Shaping a minibinder against a fungal NAD(P)-binding protein

Our target is an NAD(P)-binding domain-containing protein from the leotiomyceta fungi, possibly just one domain of it. The site is built mostly from loops, with a few helical residues, and it mixes nonpolar surfaces with charges of both signs. Every structure and binding effect here is computed rather than measured.

Here is the target: MSEDKQTVVIAGAGDLAQYLAEEFKVDNTHDVLLISRKERKFFTKLGVTTHEIDEYSTDSVLAVLERANATVLISTLHTDDPALYTSLHKALLLACKASKTCKRFIPSEFLGNLRKFDNIPRGIARARRAFRSELLKESEIKWTLVNLGWLADYFVQQPDGSRSYIRPFPQGWPINIEERTVRVIGTGDEPVCWTAARDVAKAVVKLVSHNEWPDHVYVFGEIGTWNQAIEKVERYYEIMLTRTHITKDDISRDLSNEAEVGKWYRATIDEWSLAGATAVPLEEALHQRERYFGEVKFRDINELLRSSEHMQII

And here is the starting binder, 70 residues long: MTAEDFYEFLRFLRERFGYGSRRFRFLSDRDHFRELYREFRPRNGIEDESDFDELFDLAMFIMLREEDNL

Modelled complex:
């Protein structure tokens, strides 16, 4: 366990970066600042300095790490382009290696059980998998890969983006409260994991205070099934959702039909649930919760829904 | 449009506007996007625009998320 104050640099200024910056500031144990391609009023109002850069090159990132005497670099950079993802994260890793002080690095995963299911969802997982081969060779930089399943924020998030820093995901999220519809993926009884982005951010804040990291960190708010989640949503809102059953054969057909890219894309996300690839390993996650995250409340679906009654941004 | 063609279209857009470009945000209206799609599709043997609305929605989601998170 590290007792020293850390200087944390967050690369990126988007969805998860907002939660991370906010939770680091609320916790107030460590200094936090951003590197991004643009300044945003959110971080200024929060009192978090943004170092604006043109590109995430090794040299530009290193300059900020050295000016700040940074000790931890956390990436929230996201792209569906595997080559771009890899080049960005290689540049970040090389900046850490060249830095005198920044020897701890958290790359941008924040997805599902990528250790076991390293190619699901297609495209997105492939990018992360490609960079992992560089991490496996790394011996100087301490790193960890944080994964969480589905972001539970989508249970509460509205089309206007008003309830979470996490951008709405209508292309993949199967529940539509406004239309009172749901896509029931597979049998609906496959294991699925959901975690609120704020609770992930709280976990990362605590993780930074620990000197030793496992290669893989897993967090969860709830591990359950879509059938269970649908019933919870129906009970909470006192509504009935009209079910459309999306079978394994439907998903296989849409994955095979690249001429229909919209259906193909949705099928890649549905495959993620179908395969059980969102579900983090329970025993390992519970062990890590006890070791690293005893002070963190990970809200389950019902707790998240209830918290939305008194929090505008969950 | 195939998945491969779609990602080539995204690369075409990235080359034209870059990441985080204020020009991309100003040019992300439906009519401008349609003009770009019409420029792209003949070069790649894509003869039909019937998939445009779905492509626009998906491309905007992916590109704006990248712009926000890069």

On the target, keep an eye on the basic R37, K38, R40 and R167, the acidic D15, D80, D81 and E260, and the largely nonpolar V261, W264 and Y265. The binder meets this site mainly through helices 1 and 4. Each round mutates the best design so far, which we call the working design.

In round one, the L70F variant shows reduced predicted binding. The binder's terminal leucine rests against target L77, whereas phenylalanine lies against target R40. Nearby, binder D68 and N69 lose hydrogen bonds to the target backbone at G14 and D15, so the ring may be pulling the tail out of place. We keep the starting design.

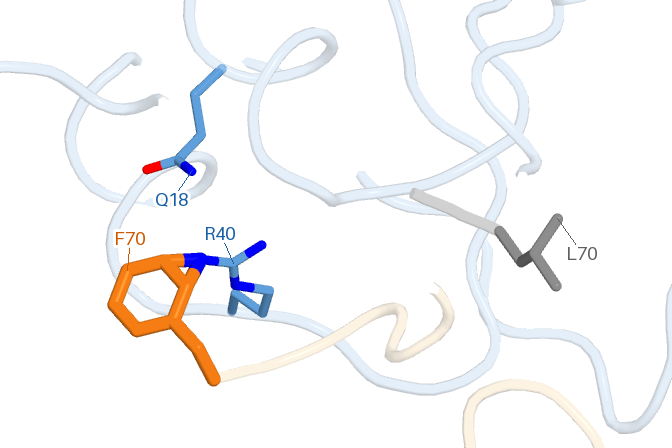
L70F near target Q18 and R40, with the old binder laid onto the new pose, the old side chain gray, the new one orange and target residues blue. Only one of the repeated predictions is pictured each time, with dashes for its possible hydrogen bonds; the description keeps to bonds found in a majority of the models.

Round two, E54S in helix 4, is predicted to strengthen binding. The glutamate hydrogen-bonds to the backbone of target K263, but sits close to another negative charge, target E260. Serine is small and neutral, and bonds to the backbone of target G262 instead, while binder L64 gains contact with target R167. Relief of repulsion is a plausible reason for the gain. E54S enters the working design.

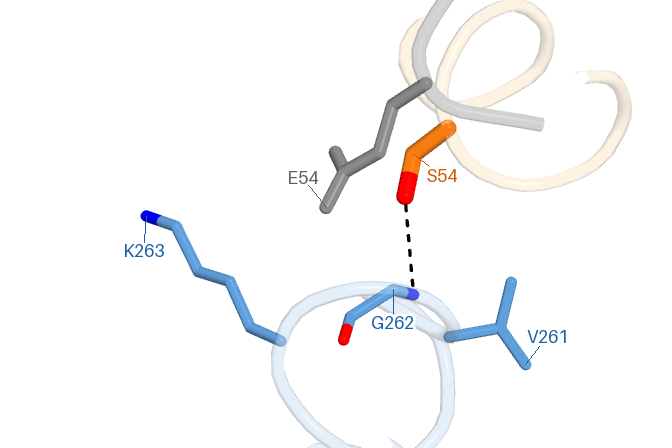
E54S beside target V261, G262 and K263.

Round three brings R65E, and this variant binds worse in the model. The arginine, on helix 4, hydrogen-bonds to target H78 and Y265 and forms a salt bridge with D80. Glutamate touches target R167 instead and comes near the acidic D15. We seem to have traded a polar network for a repulsion, so arginine stays.

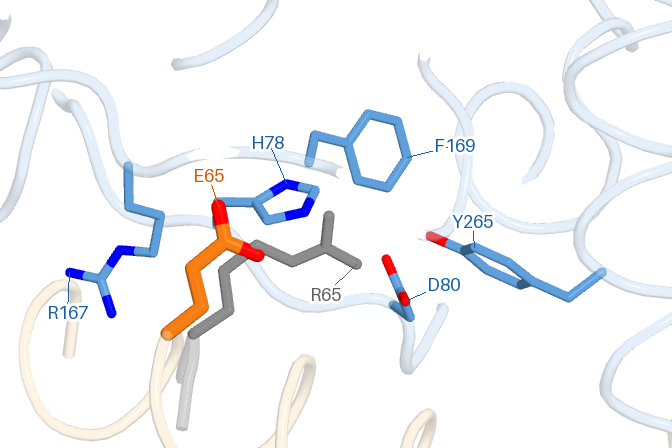
R65E among target H78, D80, R167, F169 and Y265.

Under R65H, in round four, predicted binding is impaired. Histidine lies against target H78 and R167, but makes neither the hydrogen bonds nor the salt bridge. Since it brings no negative charge, this suggests that arginine's own reach and bonding matter. The mutation is dropped.

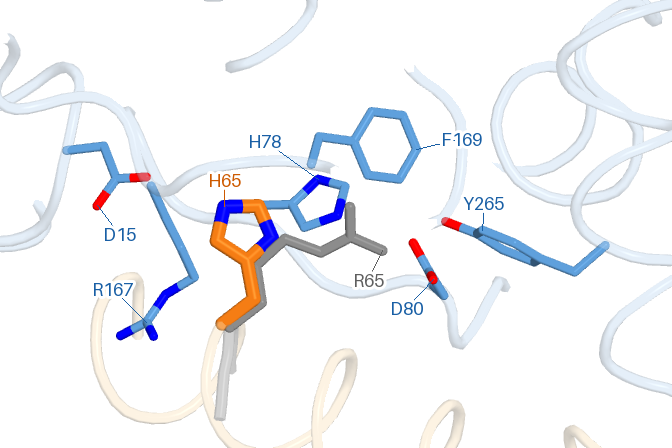
R65H among target D15, H78, D80, R167, F169 and Y265.

Round five revisits L70F, now with S54 present, and it greatly weakens the predicted interaction. Phenylalanine again leaves target L77, this time touching L88 and making backbone hydrogen bonds to R37 and Y56. Elsewhere, binder Y19 and L64 lose contacts, and R65 loses its hydrogen bond to target H78. Accommodating the ring apparently costs more than it earns, and we keep leucine.

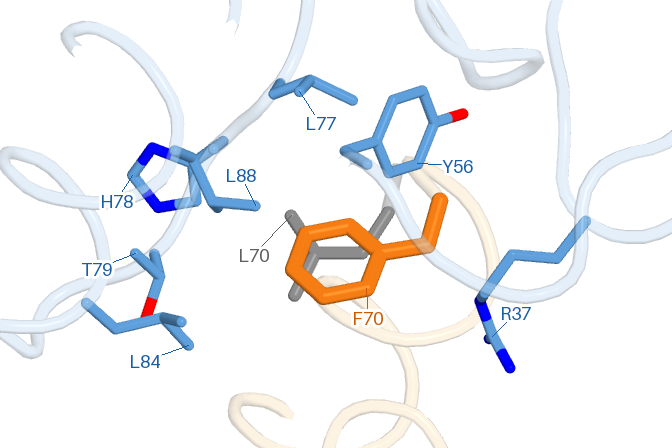
L70F with target R37, Y56, L77, H78 and L88.

In round six, F6Q/S54F/E67D/D68E shows sharply reduced predicted binding. Beforehand, binder F6 touches target V261, S54 and E67 hydrogen-bond to target G262 and K38, and D68 pairs with target R167. The variant cannot be placed reliably on the target, so contacts cannot explain the loss or single out a culprit. None of these mutations is kept.

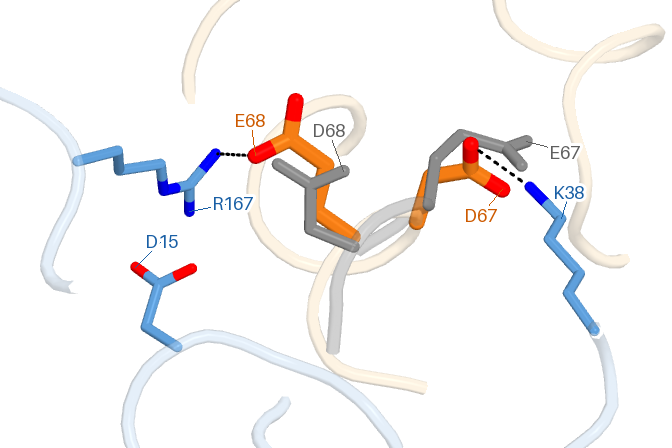
D68E and E67D near target D15, K38 and R167.

Round seven, F6L/Y7L/R11A/S54R, is predicted to weaken binding severely. On helix 1, the original F6 and Y7 touch target V261 and D80, and R11 forms a salt bridge with target D81. Alanine cannot supply that bridge, and arginine may be too bulky where serine meets target G262. But the new pose is uncertain, so these remain guesses. The working design stands.

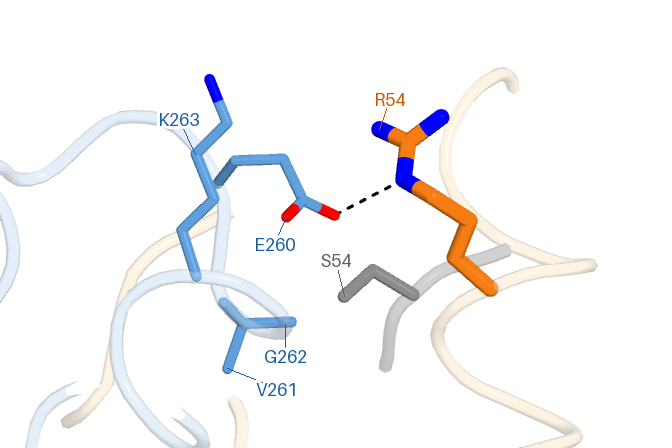
S54R beside target E260, V261, G262 and K263.

Round eight gives us Y19W/D51V/I62L/D68E, which binds better in the model. In a binder loop, W19 rests on target R37 as tyrosine did. On helix 4, position 51 still only grazes target A259 and E260, while L62 settles against target Y265, which isoleucine merely brushed.

At binder position 68, aspartate pairs with target R167 and bonds to the G14 backbone, but sits near the acidic D15. The longer glutamate gives up that backbone bond, escapes D15 and forms salt bridges with target K38, R40 and R167. Binder E67 also pairs with target R37, A3 meets target E258, and Y7 shifts from target D80 to W264. Better charge matching is an attractive explanation, though no mutation is tested alone. All four go forward.

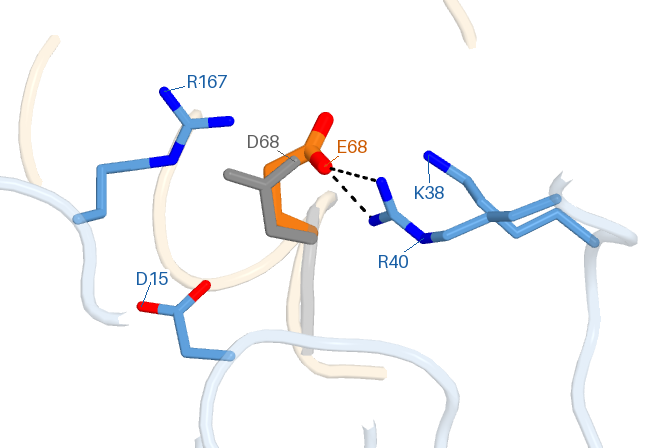
D68E among target D15, K38, R40 and R167.

Under Y7F, in round nine, predicted binding is roughly preserved. This helix 1 ring still lies against target W264, and now touches D80 too. The hydroxyl therefore looks dispensable, but with no clear gain, tyrosine stays.

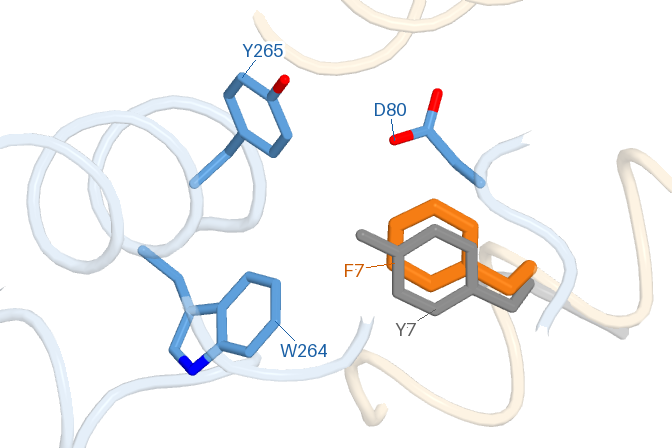
Y7F near target D80, W264 and Y265.

The thing to know about L62R, in round ten, is that it greatly weakens the predicted interaction. Arginine gains a salt bridge with target D80 but abandons leucine's contact with Y265. Binder Y7 and A3 lose their packing on target W264 and E258, and R65 loses its hydrogen bond to target H78. The new ion pair probably cannot repay that disruption. We retain L62.

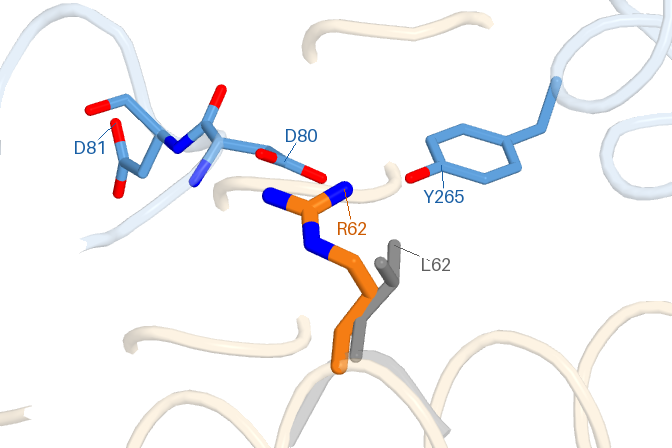
L62R near target D80, D81 and Y265.

In round eleven, the Y7T variant shows reduced predicted binding. Where tyrosine reaches target W264, the short threonine finds no lasting partner, and binder M1 loses its backbone hydrogen bond with target A259. Taken with Y7F, this points to the ring as the useful part. Tyrosine remains.

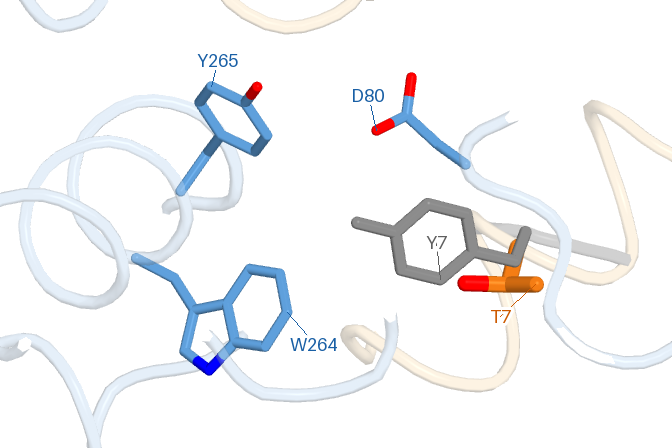
Y7T near target D80, W264 and Y265.

Round twelve, E66K in helix 4, is predicted to weaken binding a great deal. Glutamate touches and hydrogen-bonds to target T79, while lysine turns to pair with D80. Binder Y7 leaves target W264, L64 leaves target R167, and R65 loses its hydrogen bond to target H78. As with L62R, an extra positive charge near D80 seems to unsettle its neighbors. We keep E66.

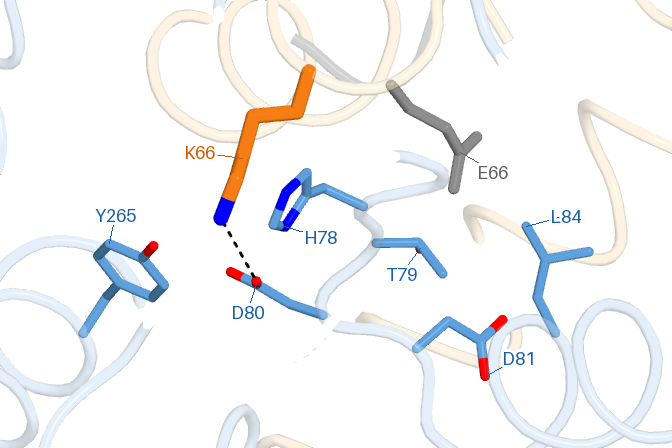
E66K with target H78, T79, D80, D81, L84 and Y265.

Round thirteen is L70I, and this variant is expected to bind better. Leucine at this stage touches target L77, H78 and L88. Isoleucine leans on target Y56 instead and keeps the backbone hydrogen bond to R37, while binder L64 loses contact with target R167. The differently branched shape may fit better, although the contacts alone do not explain the gain. L70I joins the working design.

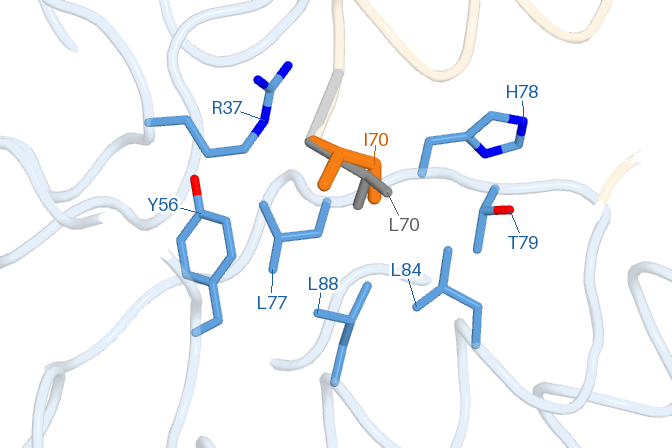
L70I with target R37, Y56, L77, H78 and L88.

Under Y7D/L55M/L64A/E66S, in round fourteen, predicted binding is badly impaired. Binder D7 loses target W264, M55 only skims target V261 where leucine sat against it, and S66 lacks the hydrogen bond to target T79. A64 gives up a marginal contact with target R167, and the binder's N-terminus loosens too. The losses at positions 7 and 66 echo earlier rounds, but we cannot divide the blame. The set is discarded.

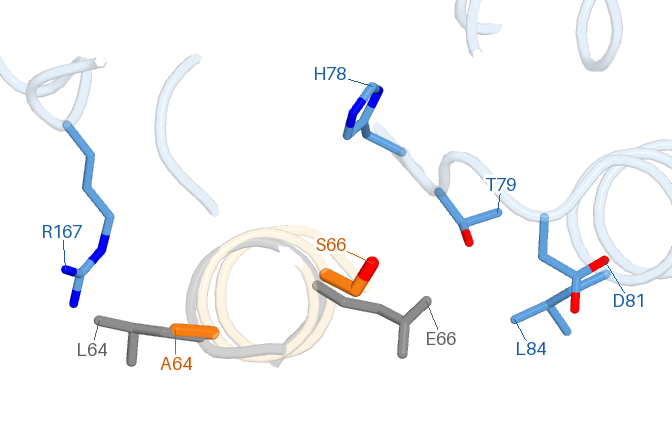
E66S and L64A near target H78, T79, D81, L84 and R167.

The best design overall, then, is the one from round thirteen. It carries Y19W/D51V/E54S/I62L/D68E/L70I, has a confidently modelled interface, and is predicted to bind far better than the start.

Here is its sequence: MTAEDFYEFLRFLRERFGWGSRRFRFLSDRDHFRELYREFRPRNGIEDESVFDSLFDLAMFLMLREEENI

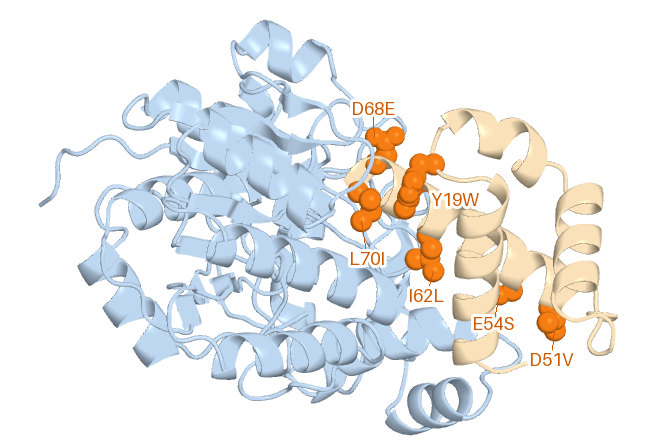
The whole final complex, with the target pale blue, the binder pale orange and side chains that differ from the start as orange spheres.

So what does this target want? The predictions favor a binder that covers target V261, W264 and Y265, with an aromatic ring at position 7 and nonpolar side chains such as F6, L55, L58 and L62. They favor a small, neutral serine at 54, near target E260, and isoleucine at 70. On the polar side, they favor arginine at 65 for target H78, D80 and Y265, and glutamate at 66 for target T79. Acidic residues at 67 and 68 complement target R37, K38 and R40, though that evidence comes only from combined mutations.

The predictions argue against phenylalanine at 70, a small side chain at 7, and acids beside target E260 or D15. They also disfavor new positive charges at 62 or 66, where a salt bridge to target D80 comes at the expense of existing contacts.